The starting design is an 87-residue minibinder that lays its sheet against the strands of its target, a bacterial thioesterase domain-containing protein.

Target sequence: MNEIIPAAPGTPDKPYFGIDIPLMRLLGLQPVHMEEGLCRTRLPANPNVVNSRGDVHGGTLMAVLDFTLSGAARSHAPLETGVITIDMSTHFLSAARGELTFEARIMRRGAKIAFCEGEARDATGTLCCVARASFKLVKLVGGD

Starting design: SDSLSLEVTVDIDGEPIEIFAAVRVLSEDDDGIALYSADALAYPDESDDDNVAVVNIDVPNLPRSDDSLRAVALLAIELVRAAYAAQ

Computed backbone of the complex, before any changes:
């Protein structure tokens, strides 16, 4: 498998697009790309988050989708903007196995609230799940 | 089209409330009958008010068509508007 070199998604101490998220580090999530209105991440195969059939647990998918969707929501100012999730809906469409890729886009960003849509795909391009979320936009704290 | 989004501003008790709805075709069977997924959000974009309403609905067993997308979007808008107003 050839790995695509991502655009500079962060620094060693803030590897997740300008922030550090311990849960994403624990899962082994890789930031791939962020631009205004878009966020992409990659979850390499991880034997610690699967059931006995090798399917990634839905809770893990939701945790990564929440992060990736929130990345789209804060993409206009990732060093200054954080989020609080108001609501997230997820539909699980196909079993998720192996390496997964995630992509999220802004659907609507207002002054205080962003609405985003995202998806997870496996290495064959099969759509494993879709999600939408709304976020309250807040100032990022503790960056110093 | 496989998706539709709509944005409207409505007056609720004298306040302009932004409503955003997004609908997508989630699945379709061989007979052209589809499942739609819709999400809608209502909020006061320009004020300090923290009120918000959210709805999520799935609507099965409709023809796969742009008319169905529009109908589900309008339903989600009406539901979230009512939910916001009830607060």
């Amino acid at each position: 498998m050839n790995e695509i070199i991502p655009a500079a998604p962060g620094t060693p101490d803030k590897p997740y697009f300008g922030i550090d998220i311990p849960l994403m580090r624990l899962l082994g999530l890789q930031p791939v790309h962020m631009e205004e209105g878009l966020c992409r991440t990659r979850l390499p195969a991880n034997p610690n988050v699967v059931n006995s059939r090798g399917d990634v647990h839905g809770g893990t998918l939701m945790a990564v989708l929440d992060f990736t969707l929130s990345g789209a929501a804060r993409s206009h100012a990732p060093l200054e903007t954080g989020v609080i999730t108001i609501d997230m809906s997820t539909h699980f469409l196909s079993a998720a196995r192996g390496e997964l890729t995630f992509e999220a886009r802004i659907m609507r960003r207002g002054a205080k609230i962003a609405f985003c849509e995202g998806e997870a795909r496996d290495a064959t391009g099969t759509l494993c799940c879709v999600a939408r979320a709304s976020f309250k936009l807040v100032k990022l704290v503790g960056g110093d | 089209s496989d998706s539709l989004s709509l944005e409207v501003t409505v007056d609720i008790d004298g306040e302009p409330i932004e409503i955003f709805a997004a609908v997508r075709v989630l699945s379709e069977d061989d007979d052209g009958i589809a499942l739609y997924s819709a999400d809608a959000l209502a909020y006061p974009d320009e004020s300090d008010d923290d009120n918000v309403a959210v709805v999520n609905i799935d609507v099965p067993n409709l023809p796969r068509s742009d008319d169905s997308l529009r109908a589900v979007a309008l339903l989600a808008i009406e539901l979230v508007r009512a939910a916001y107003a009830a607060q």

All structures and changes in binding described here are predictions, not measurements.

Binder Phe20 rests on target Met107, Arg108 and Phe115. Around it, binder acids pair with target bases: Glu7 and Glu18 with Arg108, Asp39 with Arg132, and Asp50 with Lys136. Each design is compared with the working design, the best so far. Below, residues belong to the binder unless marked as the target's.

## Design 1

What does Asp45Arg + Asp48Thr + Asn56Asp do?

Result: Predicted affinity falls. Arg45 loses the hydrogen bond to the backbone of target Ala111, and Asp56 loses the one to target Asp87, which may repel another acid. Thr48 replaces Ser47 in bonding to target Lys112. No single substitution can be blamed.

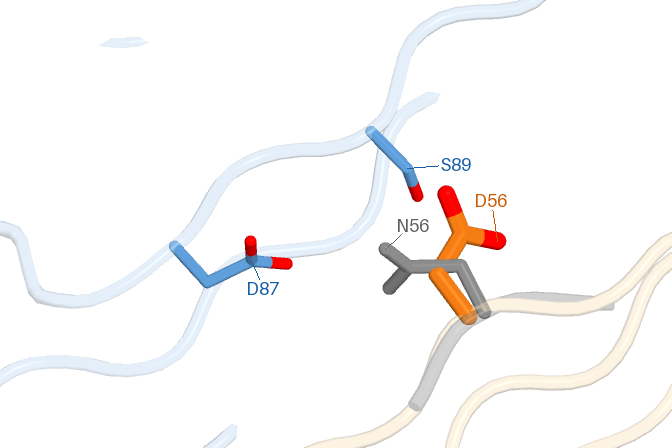
Asn56Asp beside target Asp87 and Ser89, with the old side chain gray, the new one orange and target residues blue. These views use one predicted model apiece and draw its polar contacts as dashes; the text follows the consensus of the predictions, so the two can differ.

## Design 2

How does Ser37His fare?

Result: Predicted binding is about the same. Histidine gives up a backbone hydrogen bond to target Arg132, bonds to target Ser89 and lies against target His91, where Asp58 stops packing. Gains and losses may cancel, and Ser37 stays.

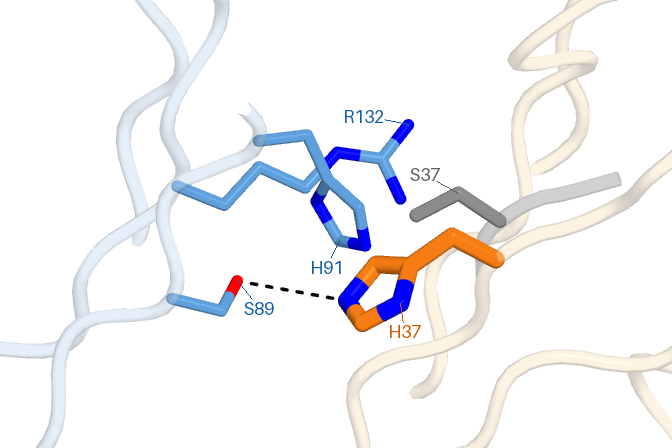
Ser37His with target Ser89, His91 and Arg132.

## Design 3

What follows from Phe20Asp + Ser47Glu + Val52Arg?

Result: The design comes out far behind in the prediction. It has no reliable placement, so its contacts cannot be read. Putting a charge against target Met107 and Phe115 is one possible cost.

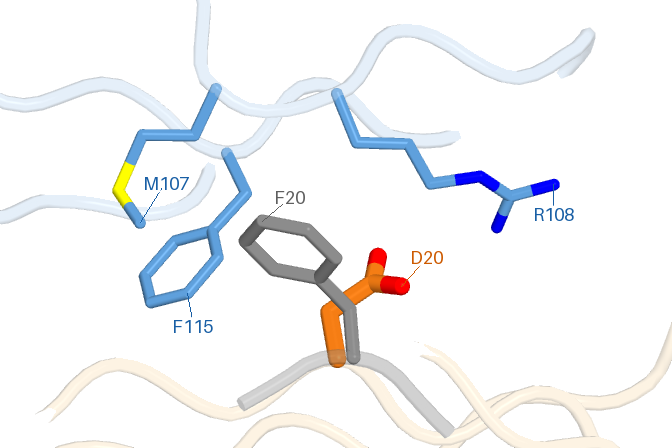
Phe20Asp with target Met107, Arg108 and Phe115.

## Design 4

What about Phe20Val + Arg24Ile + Asn56Arg?

Result: Predicted affinity falls sharply, and the binding geometry is uncertain. The substitutions remove the Phe20 ring, Arg24's salt bridge to target Glu117 and the amide that bonds to target Asp87. Any of these could matter.

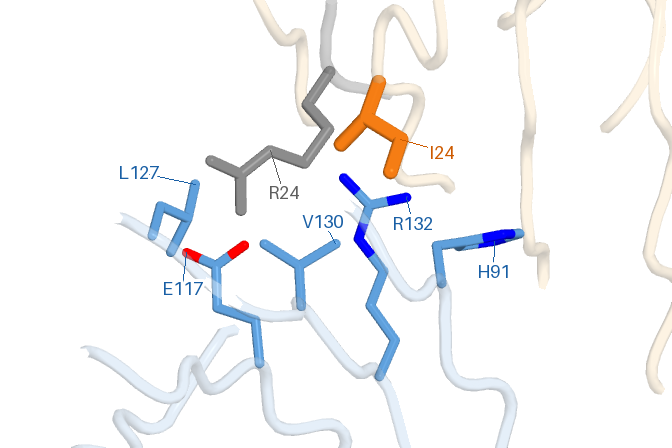
Arg24Ile with target residues including Glu117, Val130 and Arg132.

## Design 5

What is the effect of Leu41Val?

Result: The binder is predicted to bind more tightly, and this becomes the working design. Leucine packs against target Ser134, whereas valine only grazes target Ser134 and Phe115, and Ala22 now reaches that ring. Valine suits strands, and its shorter side chain may let the sheets settle closer.

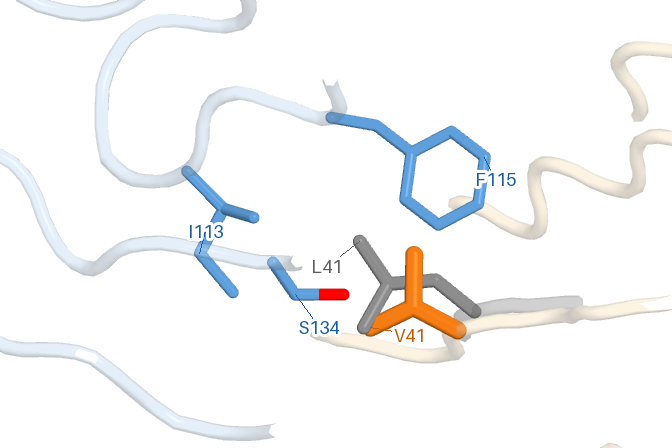
Leu41Val with target Ile113, Phe115 and Ser134.

## Design 6

How does Phe20Ile compare?

Result: The predicted effect is negative. Isoleucine still touches target Arg108 and Phe115 but misses target Met107, and Arg24 stops packing against target Arg132. A branched side chain may fit here less well than a flat one.

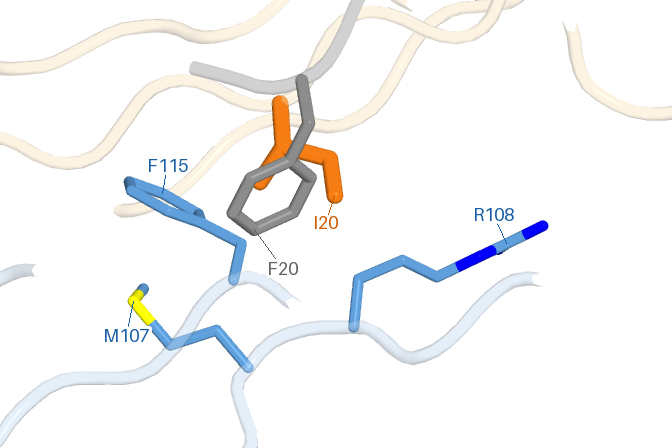
Phe20Ile with target Met107, Arg108 and Phe115.

## Design 7

What does Pro44Asn do in the binder's loop?

Result: Predicted affinity rises, and Asn44 is carried forward. Both residues make a backbone hydrogen bond to target Lys112, so the contacts do not explain the gain. Removing proline's constraint may relax the loop.

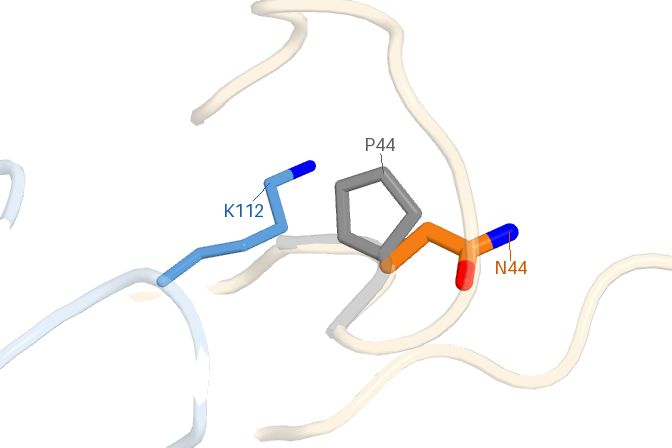
Pro44Asn with target Lys112.

## Design 8

What happens with Asp39Thr + Asn56Ser?

Result: The design is predicted to bind more weakly. Thr39 exchanges the salt bridge to target Arg132 for a hydrogen bond and loses target Ser89. On the next strand, Ser56 appears too short to bond to target Asp87. Either change could be responsible.

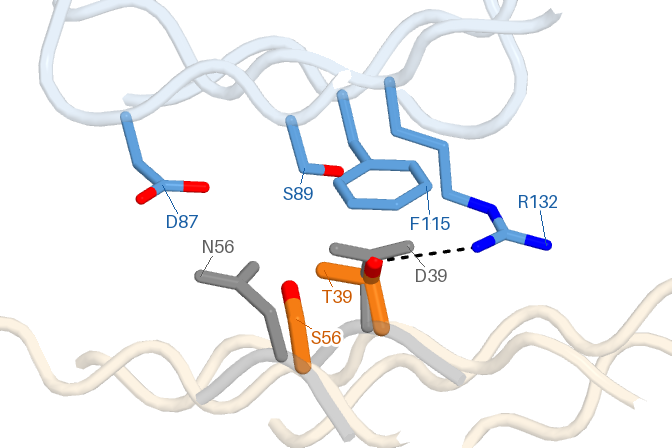
Asp39Thr + Asn56Ser with target Asp87, Ser89, Phe115 and Arg132.

## Design 9

How does Leu26Phe fare?

Result: The predicted effect is strongly negative. The ring keeps leucine's contact with target His91 and adds target Leu93, while Asp58 no longer packs against that histidine. Crowding is possible, though the contacts hardly explain so large a drop.

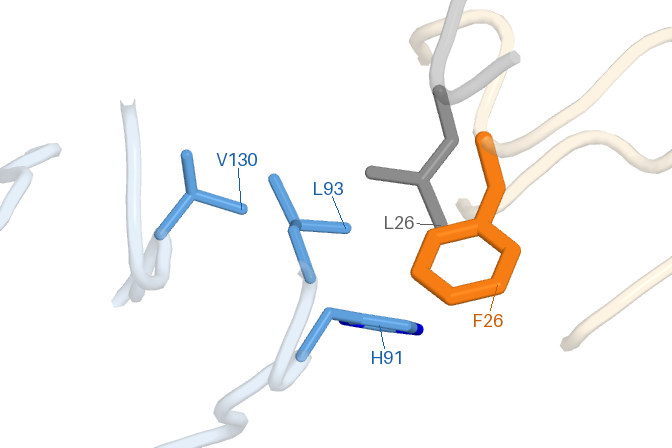
Leu26Phe with target His91, Leu93 and Val130.

## Design 10

What comes of Ala22Val?

Result: Predicted affinity falls steeply. Valine retains contact with target Met107 and Arg132, but loses the backbone hydrogen bond to that arginine and the packing against target Phe115. Its extra bulk may prop the sheets apart.

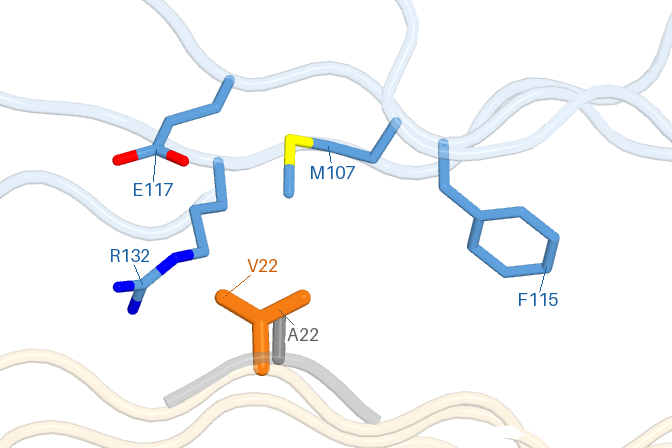
Ala22Val with target Met107, Phe115, Glu117 and Arg132.

## Design 11

What does Phe20Leu change?

Result: It comes out behind in the prediction. Leucine touches the same target residues as phenylalanine, but Asn56 loses its hydrogen bond to target Asp87. The different shape may shift how the sheet sits.

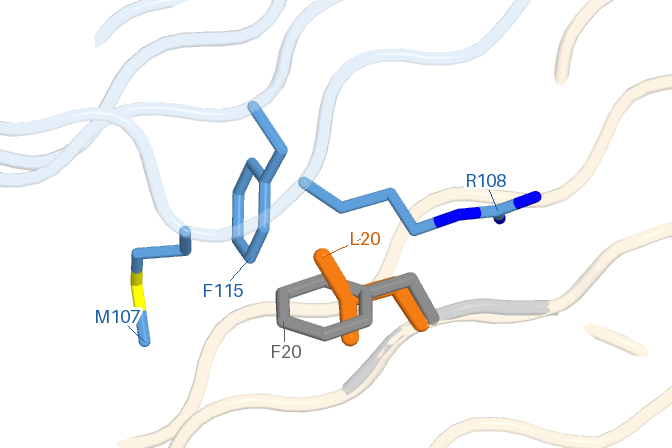
Phe20Leu with target Met107, Arg108 and Phe115.

## Design 12

What does Asp39Thr do alone?

Result: Predicted affinity is essentially unchanged, and Asp39 stays. Losing the salt bridge to target Arg132 may be offset by new hydrogen bonds to it from Thr39 and Ser37, and by less repulsion from target Asp87. This points to Asn56Ser as the cost in design 8.

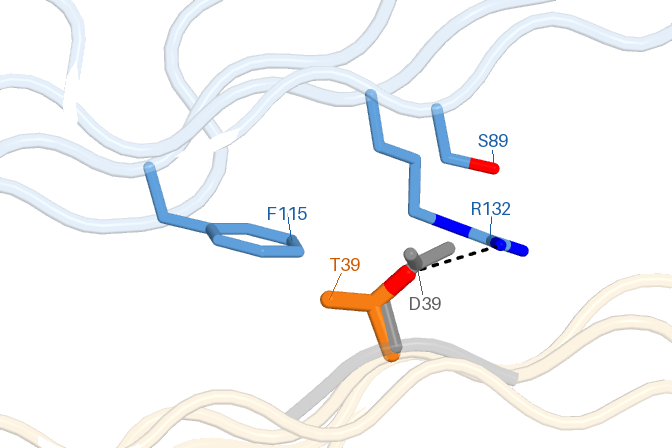
Asp39Thr with target Ser89, Phe115 and Arg132.

## Design 13

How does Glu18Arg + Ala22Thr compare?

Result: The binder is predicted to bind far more weakly. Arg18 puts a positive charge beside target Arg108 in place of a salt bridge. Thr22 keeps its packing but, like valine, loses the backbone hydrogen bond to target Arg132. Both plausibly contribute.

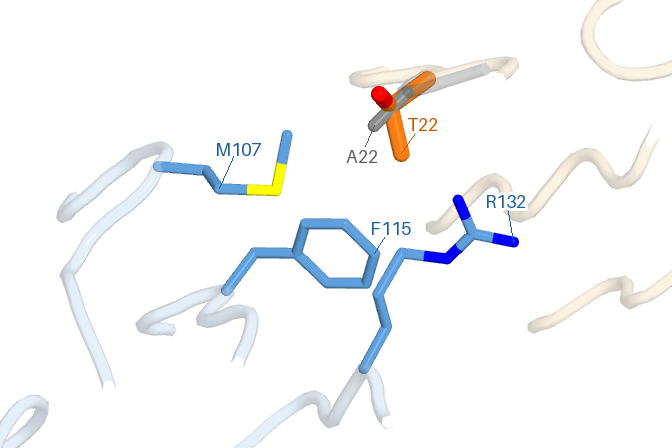
Ala22Thr with target Met107, Phe115 and Arg132.

## Design 14

What follows from Glu7Trp + Asn44Tyr + Ser47Tyr?

Result: Predicted affinity falls. Trp7 lies against target Arg108, which loses its salt bridges to both positions 7 and 18, a possible cause. In the loop, Tyr44 keeps its backbone bond to target Lys112, while Tyr47 loses its own and Glu46 gains one.

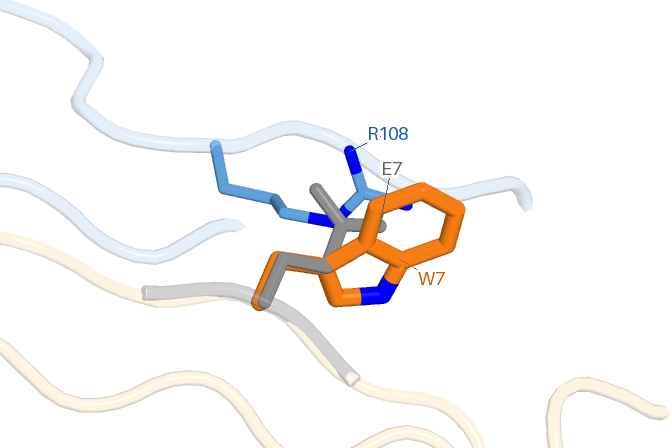
Glu7Trp with target Arg108.

## Design 15

What about Glu7Gln?

Result: The prediction is about level, so Glu7 stays. Glutamine packs against target Arg108 without a salt bridge, and Ser37 gains a hydrogen bond to target Arg132. The charge at position 7 seems dispensable while Glu18 keeps its pairing.

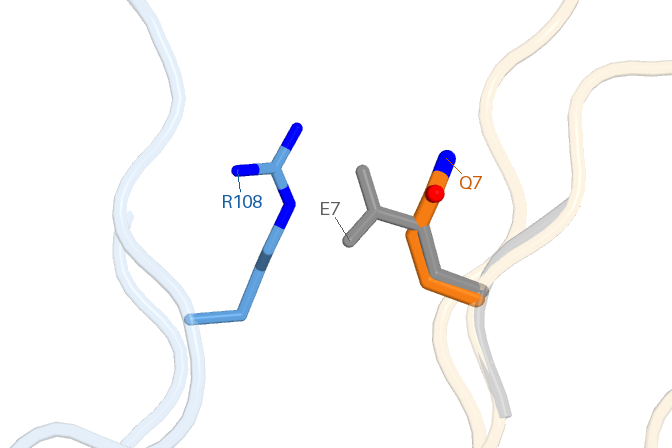
Glu7Gln with target Arg108.

## Design 16

What is the effect of Glu7Asp + Asp39Ser?

Result: The pair comes out ahead in the prediction and joins the working design. Asp7 preserves the salt bridge to target Arg108. Ser39 trades its salt bridge to target Arg132 for a hydrogen bond, and Ser37 adds another. Removing a charge near target Asp87 may help, but threonine does that without a gain, so serine's smaller size or Asp7 may matter.

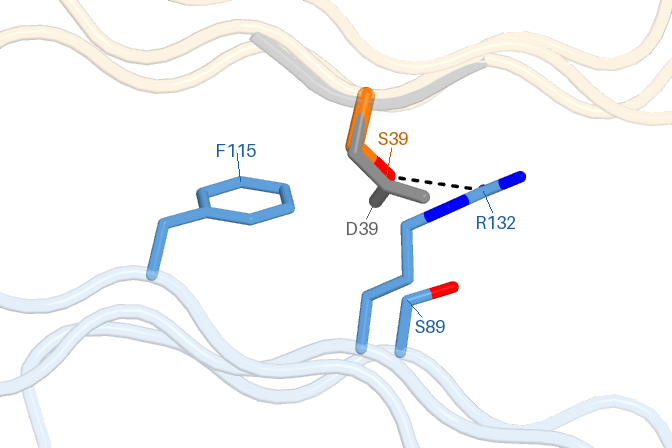
Asp39Ser with target Ser89, Phe115 and Arg132.

## Design 17

What happens with Asp7Glu + Phe20Leu + Asn56Ser?

Result: The predicted effect is large and negative. Glu7 and Leu20 keep their positions' partners, but Ser56 loses the hydrogen bond to target Asp87, and Tyr43 loses one to target Arg108. The earlier costs of Leu20 and Ser56 may add together.

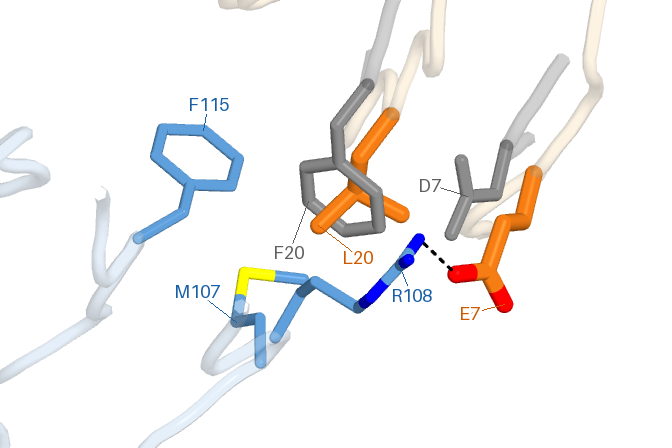
Asp7Glu + Phe20Leu with target Met107, Arg108 and Phe115.

## Design 18

How does Phe20Asn + Ile57Phe + Arg81Lys fare?

Result: Predicted affinity rises, and all three are kept. Asn20 leaves target Met107 but stays against target Arg108 and Phe115, perhaps because its amide is flat like the ring. Ala22 and Ser39 gain packing against target Arg132, and Arg24 gains a salt bridge to target Glu119, while Asp7 and Tyr43 lose their polar links to target Arg108. Strand position 57 and helix position 81 make no lasting target contact before or after, but could act through the fold, so the credit cannot be assigned.

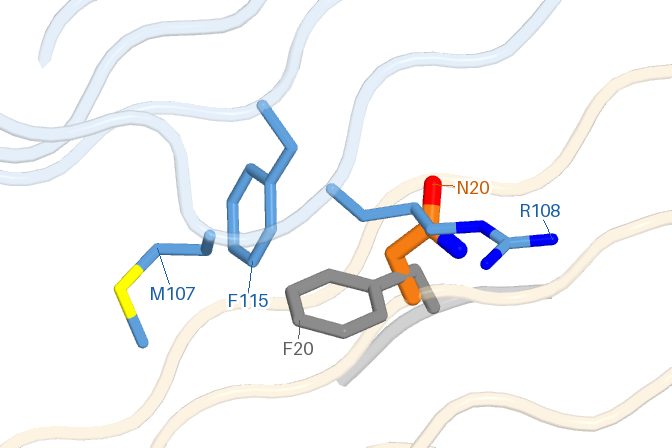
Phe20Asn with target Met107, Arg108 and Phe115.

## What the predictions favor

Design 18 is the best overall and is predicted to bind far more tightly than the start. It carries Glu7Asp + Phe20Asn + Asp39Ser + Leu41Val + Pro44Asn + Ile57Phe + Arg81Lys.

Final sequence: SDSLSLDVTVDIDGEPIEINAAVRVLSEDDDGIALYSASAVAYNDESDDDNVAVVNFDVPNLPRSDDSLRAVALLAIELVKAAYAAQ

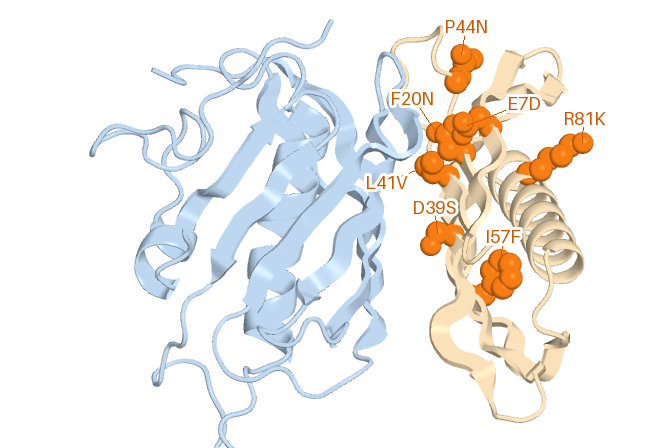
The final complex, with the target pale blue, the binder pale orange and side chains that differ from the start as orange spheres.

The predictions favor small side chains facing target Phe115 and Arg132: Ala22, Val41 and, tested only in combination, Ser39. Around this center they favor matched polar partners: Glu18 for target Arg108, Arg24 for target Glu117 and Glu119, and Asn56 for target Asp87. The loop that holds target Lys112 does better with asparagine than proline at position 44. At position 20, phenylalanine beats leucine and isoleucine, and asparagine works alongside its companion substitutions, so shape may count for more than hydrophobicity.

The predictions argue against added bulk at positions 22 and 26, against shortening Asn56 and, on the evidence of combined substitutions, against placing like charges beside target Arg108 or Asp87.